# Swapping side chains on a minibinder for a bacterial aldehyde-activating protein

The target was a bacterial aldehyde-activating protein.

Target sequence: MTKAYSGSCHCGSVRFKAEVDLAQGTSRCNCSICTKSRFWKAVIASDAFTLTAGEDQIGQYRFGSETIIHCFCTRCGVKPFGRVEMGEHGSFVAINVACLDQLSPEDFSALPIAYENGREDDWDNAPIPTAYL

Starting minibinder: GEEEEDEEEEEEREERELILFIPRLFFQYPEHMDSKFRDQKLSPKERKEELEKFFRKMFKKALRYFKKYKNLQLAKDFAKDFLNR

The two are predicted to dock like this:
Amino acid sequence: MTKAYSGSCHCGSVRFKAEVDLAQGTSRCNCSICTKSRFWKAVIASDAFTLTAGEDQIGQYRFGSETIIHCFCTRCGVKPFGRVEMGEHGSFVAINVACLDQLSPEDFSALPIAYENGREDDWDNAPIPTAYL
Amino acid sequence: GEEEEDEEEEEEREERELILFIPRLFFQYPEHMDSKFRDQKLSPKERKEELEKFFRKMFKKALRYFKKYKNLQLAKDFAKDFLNR
């Protein structure tokens, strides 16, 4: 069921709201950007995402094809979300599930996680190991 | 009838899930996507354009596949298989 959540970076300068069904799944990937930024993702359409504070405190990072905008708080360094534009197919936001403010440790632990092997471009097999993701 | 309307509502829900599934594959840094364009001597702008074309094609084909077979898991598998090409 889709629910409304509030999320934030660590210092609170960047805040957002997101309508998401976390039971549909989240993901963690072993590729370098996801590993280094600790990007535990849930993807939503951009119209389900609202930045409620801190637009001027958001740094943007792009690399490679520069299609994805990785957004981080310039004050504390935490990455609360990333953005992508898909032209006529729409705009999307991947929120960092770790940045959601309404979840207990038990709630976080119960979320379904798909582990993905982006490092090797292997979409058929989950990576091994996954404990560090 | 009401049965047909219920099936249409379920299909619409599944289609929305597929539409969110495809960009989820994007937010990773897939070696596949970089390797597809690595040797083409493309500028960053040209690489972005080619990647966007690739994903538009994947969206279009995965959605068409879903509409034809009415099976969400098969359409998700098709999208992942598209990346493995």
């Amino acid at each position: 069921m889709t629910k409304a959540y509030s999320g934030s970076c660590h210092c609170g300068s960047v805040r957002f709201k997101a309508e998401v069904d976390l039971a549909q799944g989240t993901s963690r990937c072993n590729c370098s950007i996801c590993t280094k930024s600790r990007f535990w993702k849930a993807v939503i359409a951009s119209d389900a995402f609202t930045l409620t504070a801190g637009e001027d405190q958001i740094g943007q990072y792009r690399f490679g094809s520069e299609t994805i905008i990785h957004c981080f708080c310039t004050r504390c360094g935490v990455k609360p979300f990333g953005r992508v534009e898909m032209g006529e197919h729409g705009s999307f936001v991947a929120i960092n599930v770790a940045c959601l403010d309404q979840l207990s440790p038990e709630d976080f632990s119960a979320l379904p996680i798909a582990y993905e092997n982006g490092r090797e471009d292997d979409w058929d097999n989950a990576p091994i190991p996954t404990a560090y993701l | 009838g009401e049965e047909e309307e219920d099936e249409e509502e379920e299909e619409e829900r599944e289609e929305r899930e597929l539409i969110l599934f495809i960009p989820r594959l994007f937010f990773q840094y897939p070696e596949h996507m970089d390797s597809k364009f690595r040797d083409q001597k493309l500028s960053p702008k040209e690489r972005k354009e080619e990647l966007e074309k690739f994903f538009r094609k994947m969206f279009k084909k995965a959605l068409r596949y879903f509409k034809k077979y009415k099976n969400l898991q098969l359409a998700k598998d098709f999208a992942k298989d598209f990346l493995n090409r």

All structures and binding effects here were computed, and none has been checked by experiment.

## 1. P23F, E52K and K60R

In the binder's first helix, P23 rested against target V43 and F92. In its second, E52 grazed target E85 and K60 had no lasting partner.

This candidate came out far behind the starting design in the prediction. It found no reliable pose. Phenylalanine may have been too bulky at position 23, though the other swaps could share the blame.

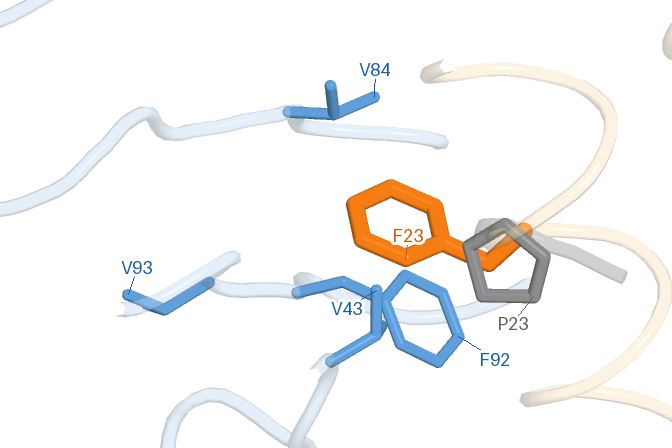
Binder P23F near target V43, V84, F92 and V93, with the old side chain gray, the new one orange and target residues blue. In every panel, a dashed line is a polar contact in that particular model; the text follows the consensus of the predictions, so the two can differ.

## 2. L20W and R47H

Binder L20, in helix 1, lay against target I44, A45 and F92, while R47, in helix 2, touched target S65.

The calculation strongly disfavored the pair. No dependable placement emerged, perhaps because tryptophan's broad ring could not fit where leucine had.

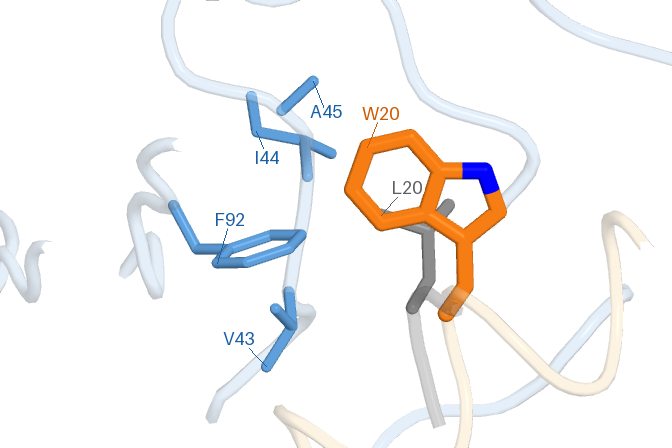
Binder L20W beside target V43, I44, A45 and F92.

## 3. F26E, K48H and F59V

Binder F26 and F59 both leaned on target M86, with F59 also reaching H89 and F92. Binder K48 met target T67.

The predicted effect was sharply negative, and the binding position became uncertain. Replacing aromatic rings with a charge and a short branch probably suited this largely oily patch poorly.

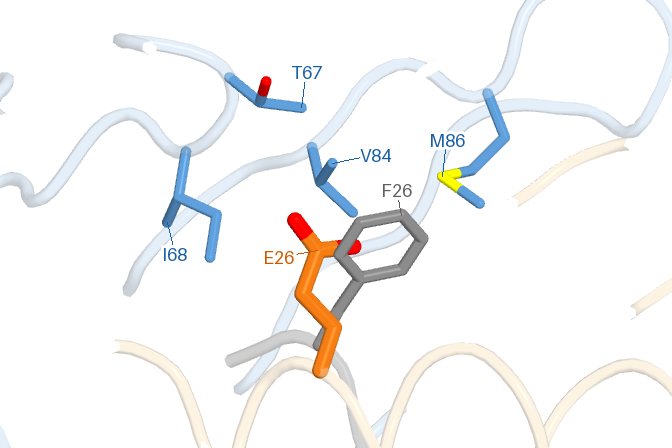
Binder F26E, overlaid on the earlier pose, near target T67, I68, V84 and M86.

## 4. R24S, Q28S and Y29K

All three swaps lay in helix 1. R24 touched target S27 and V43 and formed a salt bridge with E116. Q28 hydrogen-bonded to that same glutamate and contacted target C29 and W123, while Y29 met target F63.

The candidate was predicted to strengthen binding and became the incumbent. Binder S24 kept only V43, but S28 hydrogen-bonded to target K41 and E116. Binder K29 lay against target W123 and paired with D121. Lysine plausibly suited that spot by offering a carbon chain to the ring and a positive tip to the acid.

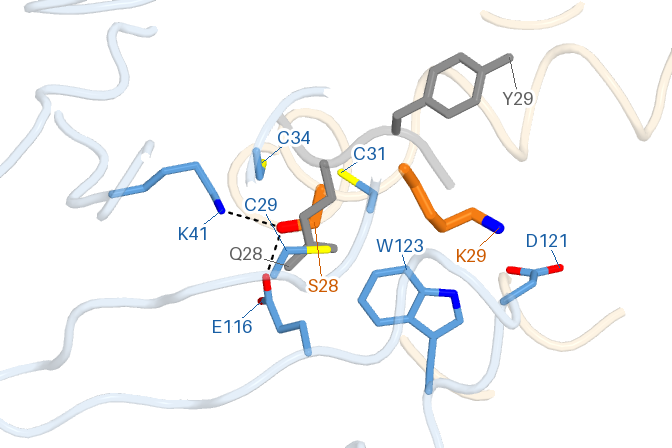
Binder Q28S and Y29K among target C29, K41, E116, D121 and W123.

## 5. S28T, D34L and D81E

Binder S28 held its hydrogen bonds to target K41 and E116. D34 skimmed target G64 and S65, and D81, in helix 3, sat near the like charge of target D124.

A large predicted loss followed, with no convincing pose. Threonine's extra methyl may have disturbed the serine's bonding geometry, but no swap was tested alone.

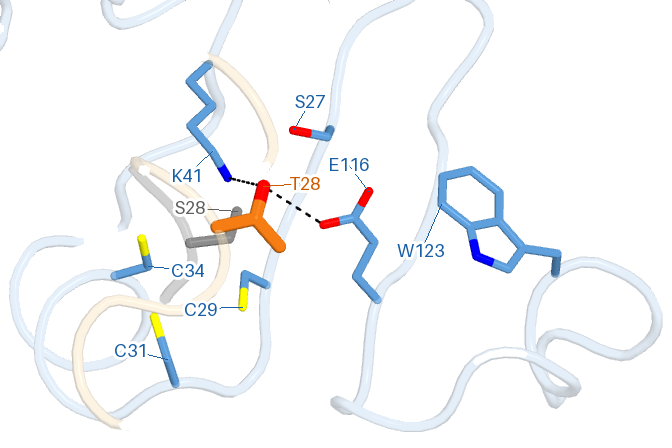
Binder S28T near target C29, K41, E116 and W123.

## 6. S24I, D34N and K48L

Binder S24 touched target V43, D34 brushed the target loop at G64 and S65, and K48 lay along target S65 and T67.

This set fell far behind the incumbent in the prediction. The model could not place it reliably. Isoleucine may have crowded position 24, or leucine may have matched the polar loop poorly.

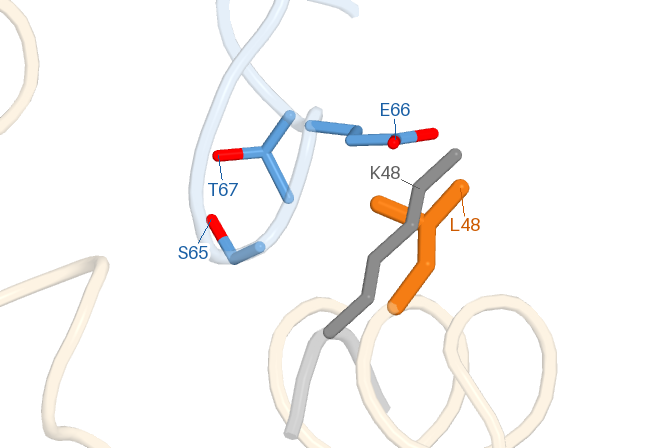
Binder K48L beside target S65, E66 and T67.

## 7. F27M, Q40E and N84S

Binder F27 nestled among target strand residues, including K41, V43, V84 and A94, and loop residue I68. Q40, in a binder loop, had no regular partner. Binder N84 hydrogen-bonded to target D124 and the backbone of W123.

Binding was predicted to weaken greatly. Without a trustworthy pose, the contacts could not explain why.

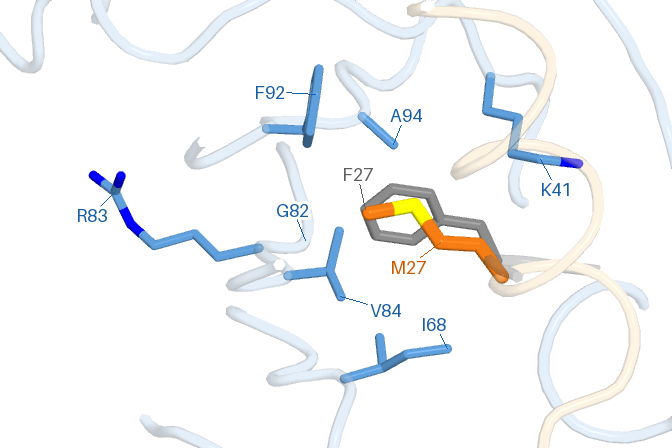
Binder F27M amid target K41, I68, V84, F92 and A94.

## 8. F26A, S28T and H32R

In helix 1, F26 covered target V84 and M86, S28 bonded to target K41 and E116, and H32 hydrogen-bonded to target D121.

The calculation disfavored this candidate by a wide margin. Binder R32 made a salt bridge with D121, but A26 only grazed target I68 and M86, and T28 lacked the serine's hydrogen bonds. Those losses probably outweighed the new charge pair.

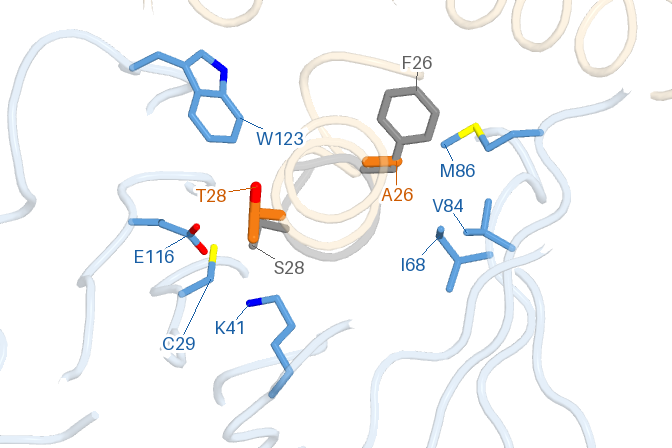
Binder S28T and F26A with target K41, V84, M86, E116 and W123.

## 9. F27M, K80R and L83A

Binder F27 again started in its pocket around target V43, I68 and V84. In helix 3, K80 and L83 both rested on target W123.

The predicted effect was heavily negative, and no pose was credible. Altering the pocket and the tryptophan contacts together may have been too much for this incumbent.

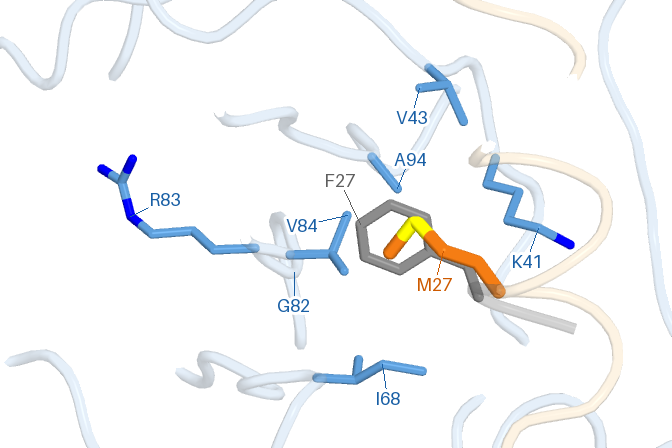
Binder F27M near target K41, V43, I68, V84 and A94.

## 10. D34R, F59Y and L83A

Binder D34 lightly touched target G64 and S65, F59 sat against target M86 and H89, and L83 met target W123.

The incumbent stayed ahead in the prediction. Binder A83 still reached W123, whereas R34 and Y59 had no stable target contacts. Tyrosine's hydroxyl may have been unwelcome beside the methionine.

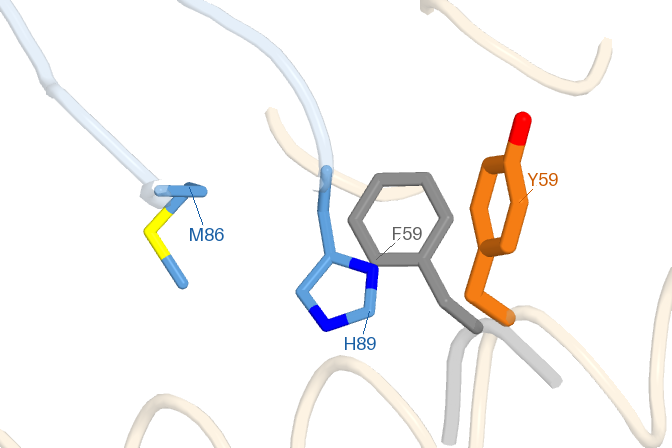
Binder F59Y beside target M86 and H89.

## 11. E31Q, D34A and E52R

Binder E31 hydrogen-bonded to target S32 and touched F63. D34 bordered target G64 and S65, while E52 had no consistent contact.

The result was a steep predicted loss, without a settled pose. Every replacement of D34 had now appeared in a losing candidate, hinting that the aspartate mattered, although it never changed alone.

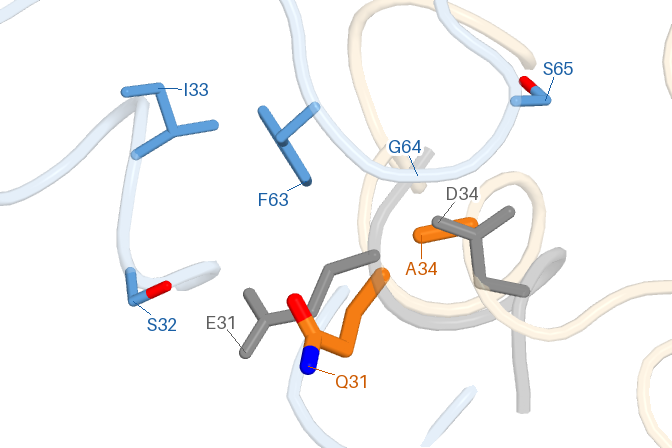
Binder E31Q and D34A near target S32, I33, F63, G64 and S65.

## 12. P23A, P30I and L83A

Two swaps removed prolines from helix 1: P23, which touched target M86 and F92, and P30, which touched target F63. The third shortened L83 beside target W123.

The calculation favored this candidate, making it the incumbent. The pose shifted, with binder I30 settling on target T67 and I68 and binder E31 gaining a salt bridge to target K41. Binder A23 kept F92, and A83 kept W123. Since proline interrupts a helix's backbone hydrogen bonds, removing it may have steadied the helix.

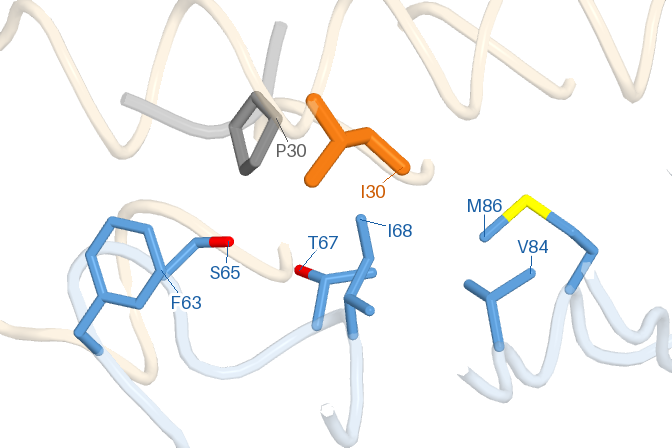
Binder P30I near target F63, S65, T67 and I68.

## 13. F27M and S35E

In the shifted pose, binder F27 contacted target K41, V43, I68, G82, V84 and A94. Binder S35 hydrogen-bonded to target S32.

A predicted gain made this the next incumbent. Binder M27 kept I68, V84 and A94, and E35 preserved the bond to S32. Binder S24 gained hydrogen bonds to target K41, while E31 lost its salt bridge there. F27M had appeared in two losing candidates, so flexible methionine's value probably depended on the pose or the accompanying swaps.

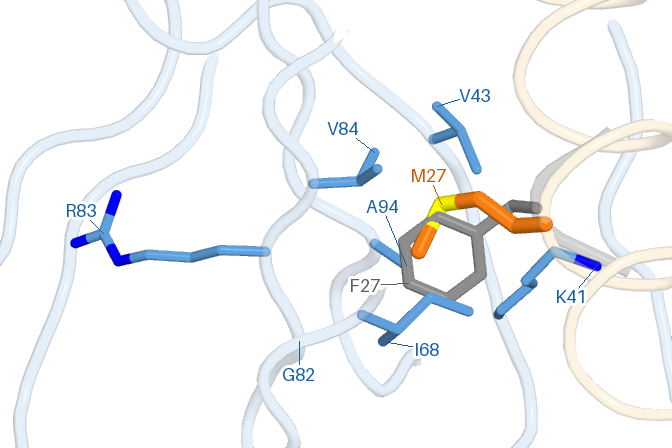
Binder F27M among target K41, V43, I68, V84 and A94.

## 14. E17F, I19A and F55M

In helix 1, E17 touched target Q24 and I19 touched target F92. In helix 2, F55 lay on target M86 and H89.

These swaps were predicted to weaken binding. Binder F17 and M55 kept the old partners, but A19 no longer reached F92, and binder S24 lost a hydrogen bond to target K41. Alanine was probably too short to cover the ring.

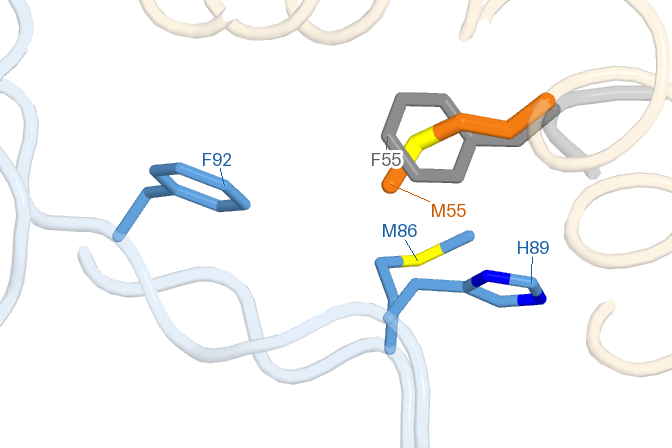
Binder F55M beside target M86, H89 and F92.

## 15. L51V, D81S and N84S

Binder L51 only skimmed target S65 and T67. In helix 3, D81 had no persistent contact, while N84 touched target W123 and bonded to its backbone and to D124.

The candidate came out ahead in the prediction and took over as incumbent. Binder V51 fitted against S65 and T67, and S84 kept the hydrogen bonds. The backbones of binder S81 and A83 bonded to target D124 and W123, respectively. Removing a negative charge may have let helix 3 approach this acidic loop.

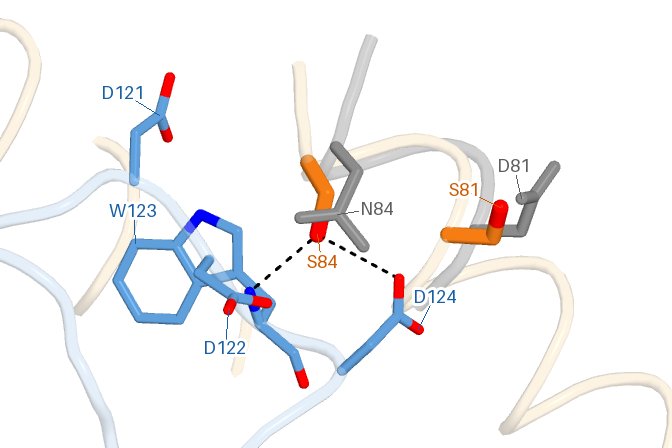
Binder N84S and D81S along target D121, D122, W123 and D124.

## 16. E31N, P44V and E50I

Binder E31 contacted target C31, I33, I68 and H70. In helix 2, P44 grazed the target loop from G64 to E66, and E50 had no steady partner.

The predicted effect was positive, so all three swaps were carried forward. Binder N31 kept C31 and I33, V44 rested on target E66, and I50 made no lasting target contact. Binder R47 gained a hydrogen bond to the backbone of target G64, suggesting that helix 2 sat better against the loop.

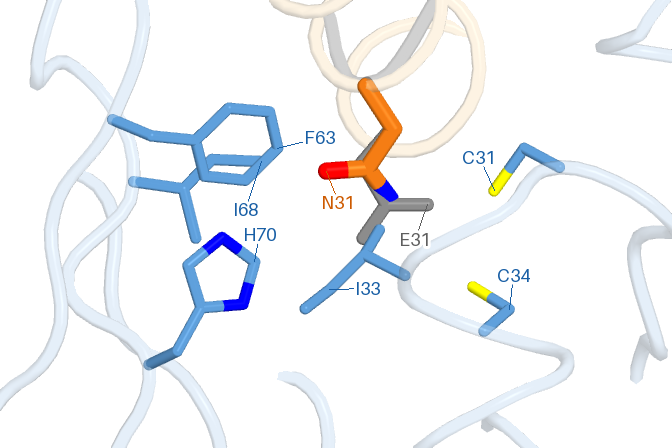
Binder E31N near target C31, I33, I68 and H70.

## 17. E17Q, R47I and F55I

Binder E17 touched target Q24. R47 lay along target G64 and S65, bonding to the G64 backbone, and F55 covered target M86 and H89.

The prediction was essentially unchanged, and the incumbent stayed. Binder Q17 kept its contact, I47 lost the hydrogen bond, and I55 kept only M86. New packing by binder V44 and K48 on target S65 may have compensated.

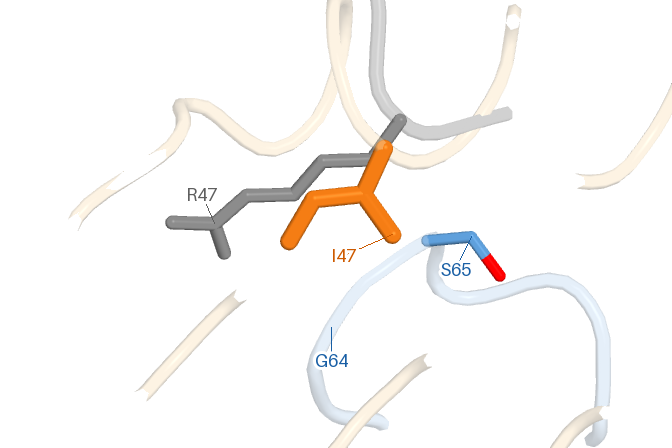
Binder R47I beside target G64 and S65.

## The final design and the target's preferences

Candidate 16 was the overall best, far ahead of the start in the prediction and with a confidently modeled interface.

Final sequence: GEEEEDEEEEEEREERELILFIASLFMSKINHMDEKFRDQKLSVKERKEIVEKFFRKMFKKALRYFKKYKNLQLAKDFAKSFASR

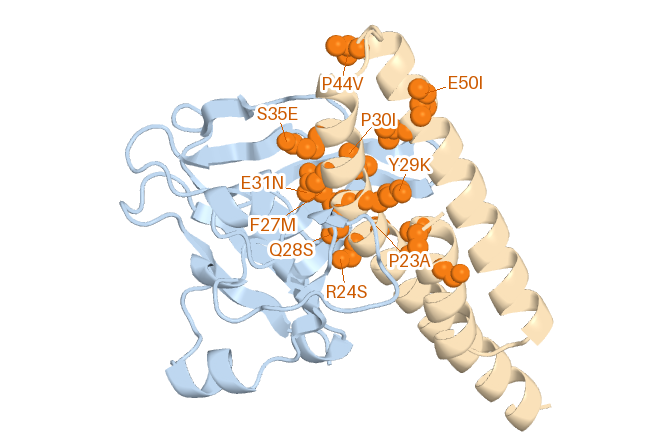
The final complex, with the target pale blue, the binder pale orange and side chains changed from the start as orange spheres.

Because swaps came in groups, each position's preference remained an inference. The predictions favored nonpolar cover from helix 1: binder I19, L20 and a small A23 on target F92, F26 on M86, M27 among V43, I68, V84 and A94, and I30 on T67 and I68. From helix 2, binder F55 and F59 covered the area around target M86 and H89.

Polar sites called for a close chemical match. The calculation favored serines at binder 24 and 28 for target K41, with S28 also serving E116, and lysine at 29 for target D121 and W123. Binder D34 ended up hydrogen-bonded to target S65, and small, uncharged residues at 81, 83 and 84 suited the target's W123 and D124.

The predictions argued against large rings at binder 20 and 23, branched side chains at 24 and 28, trimming I19, and replacing F26, D34 or F59. They also favored leaving out the prolines at 23, 30 and 44, and avoiding a negative charge next to target D124.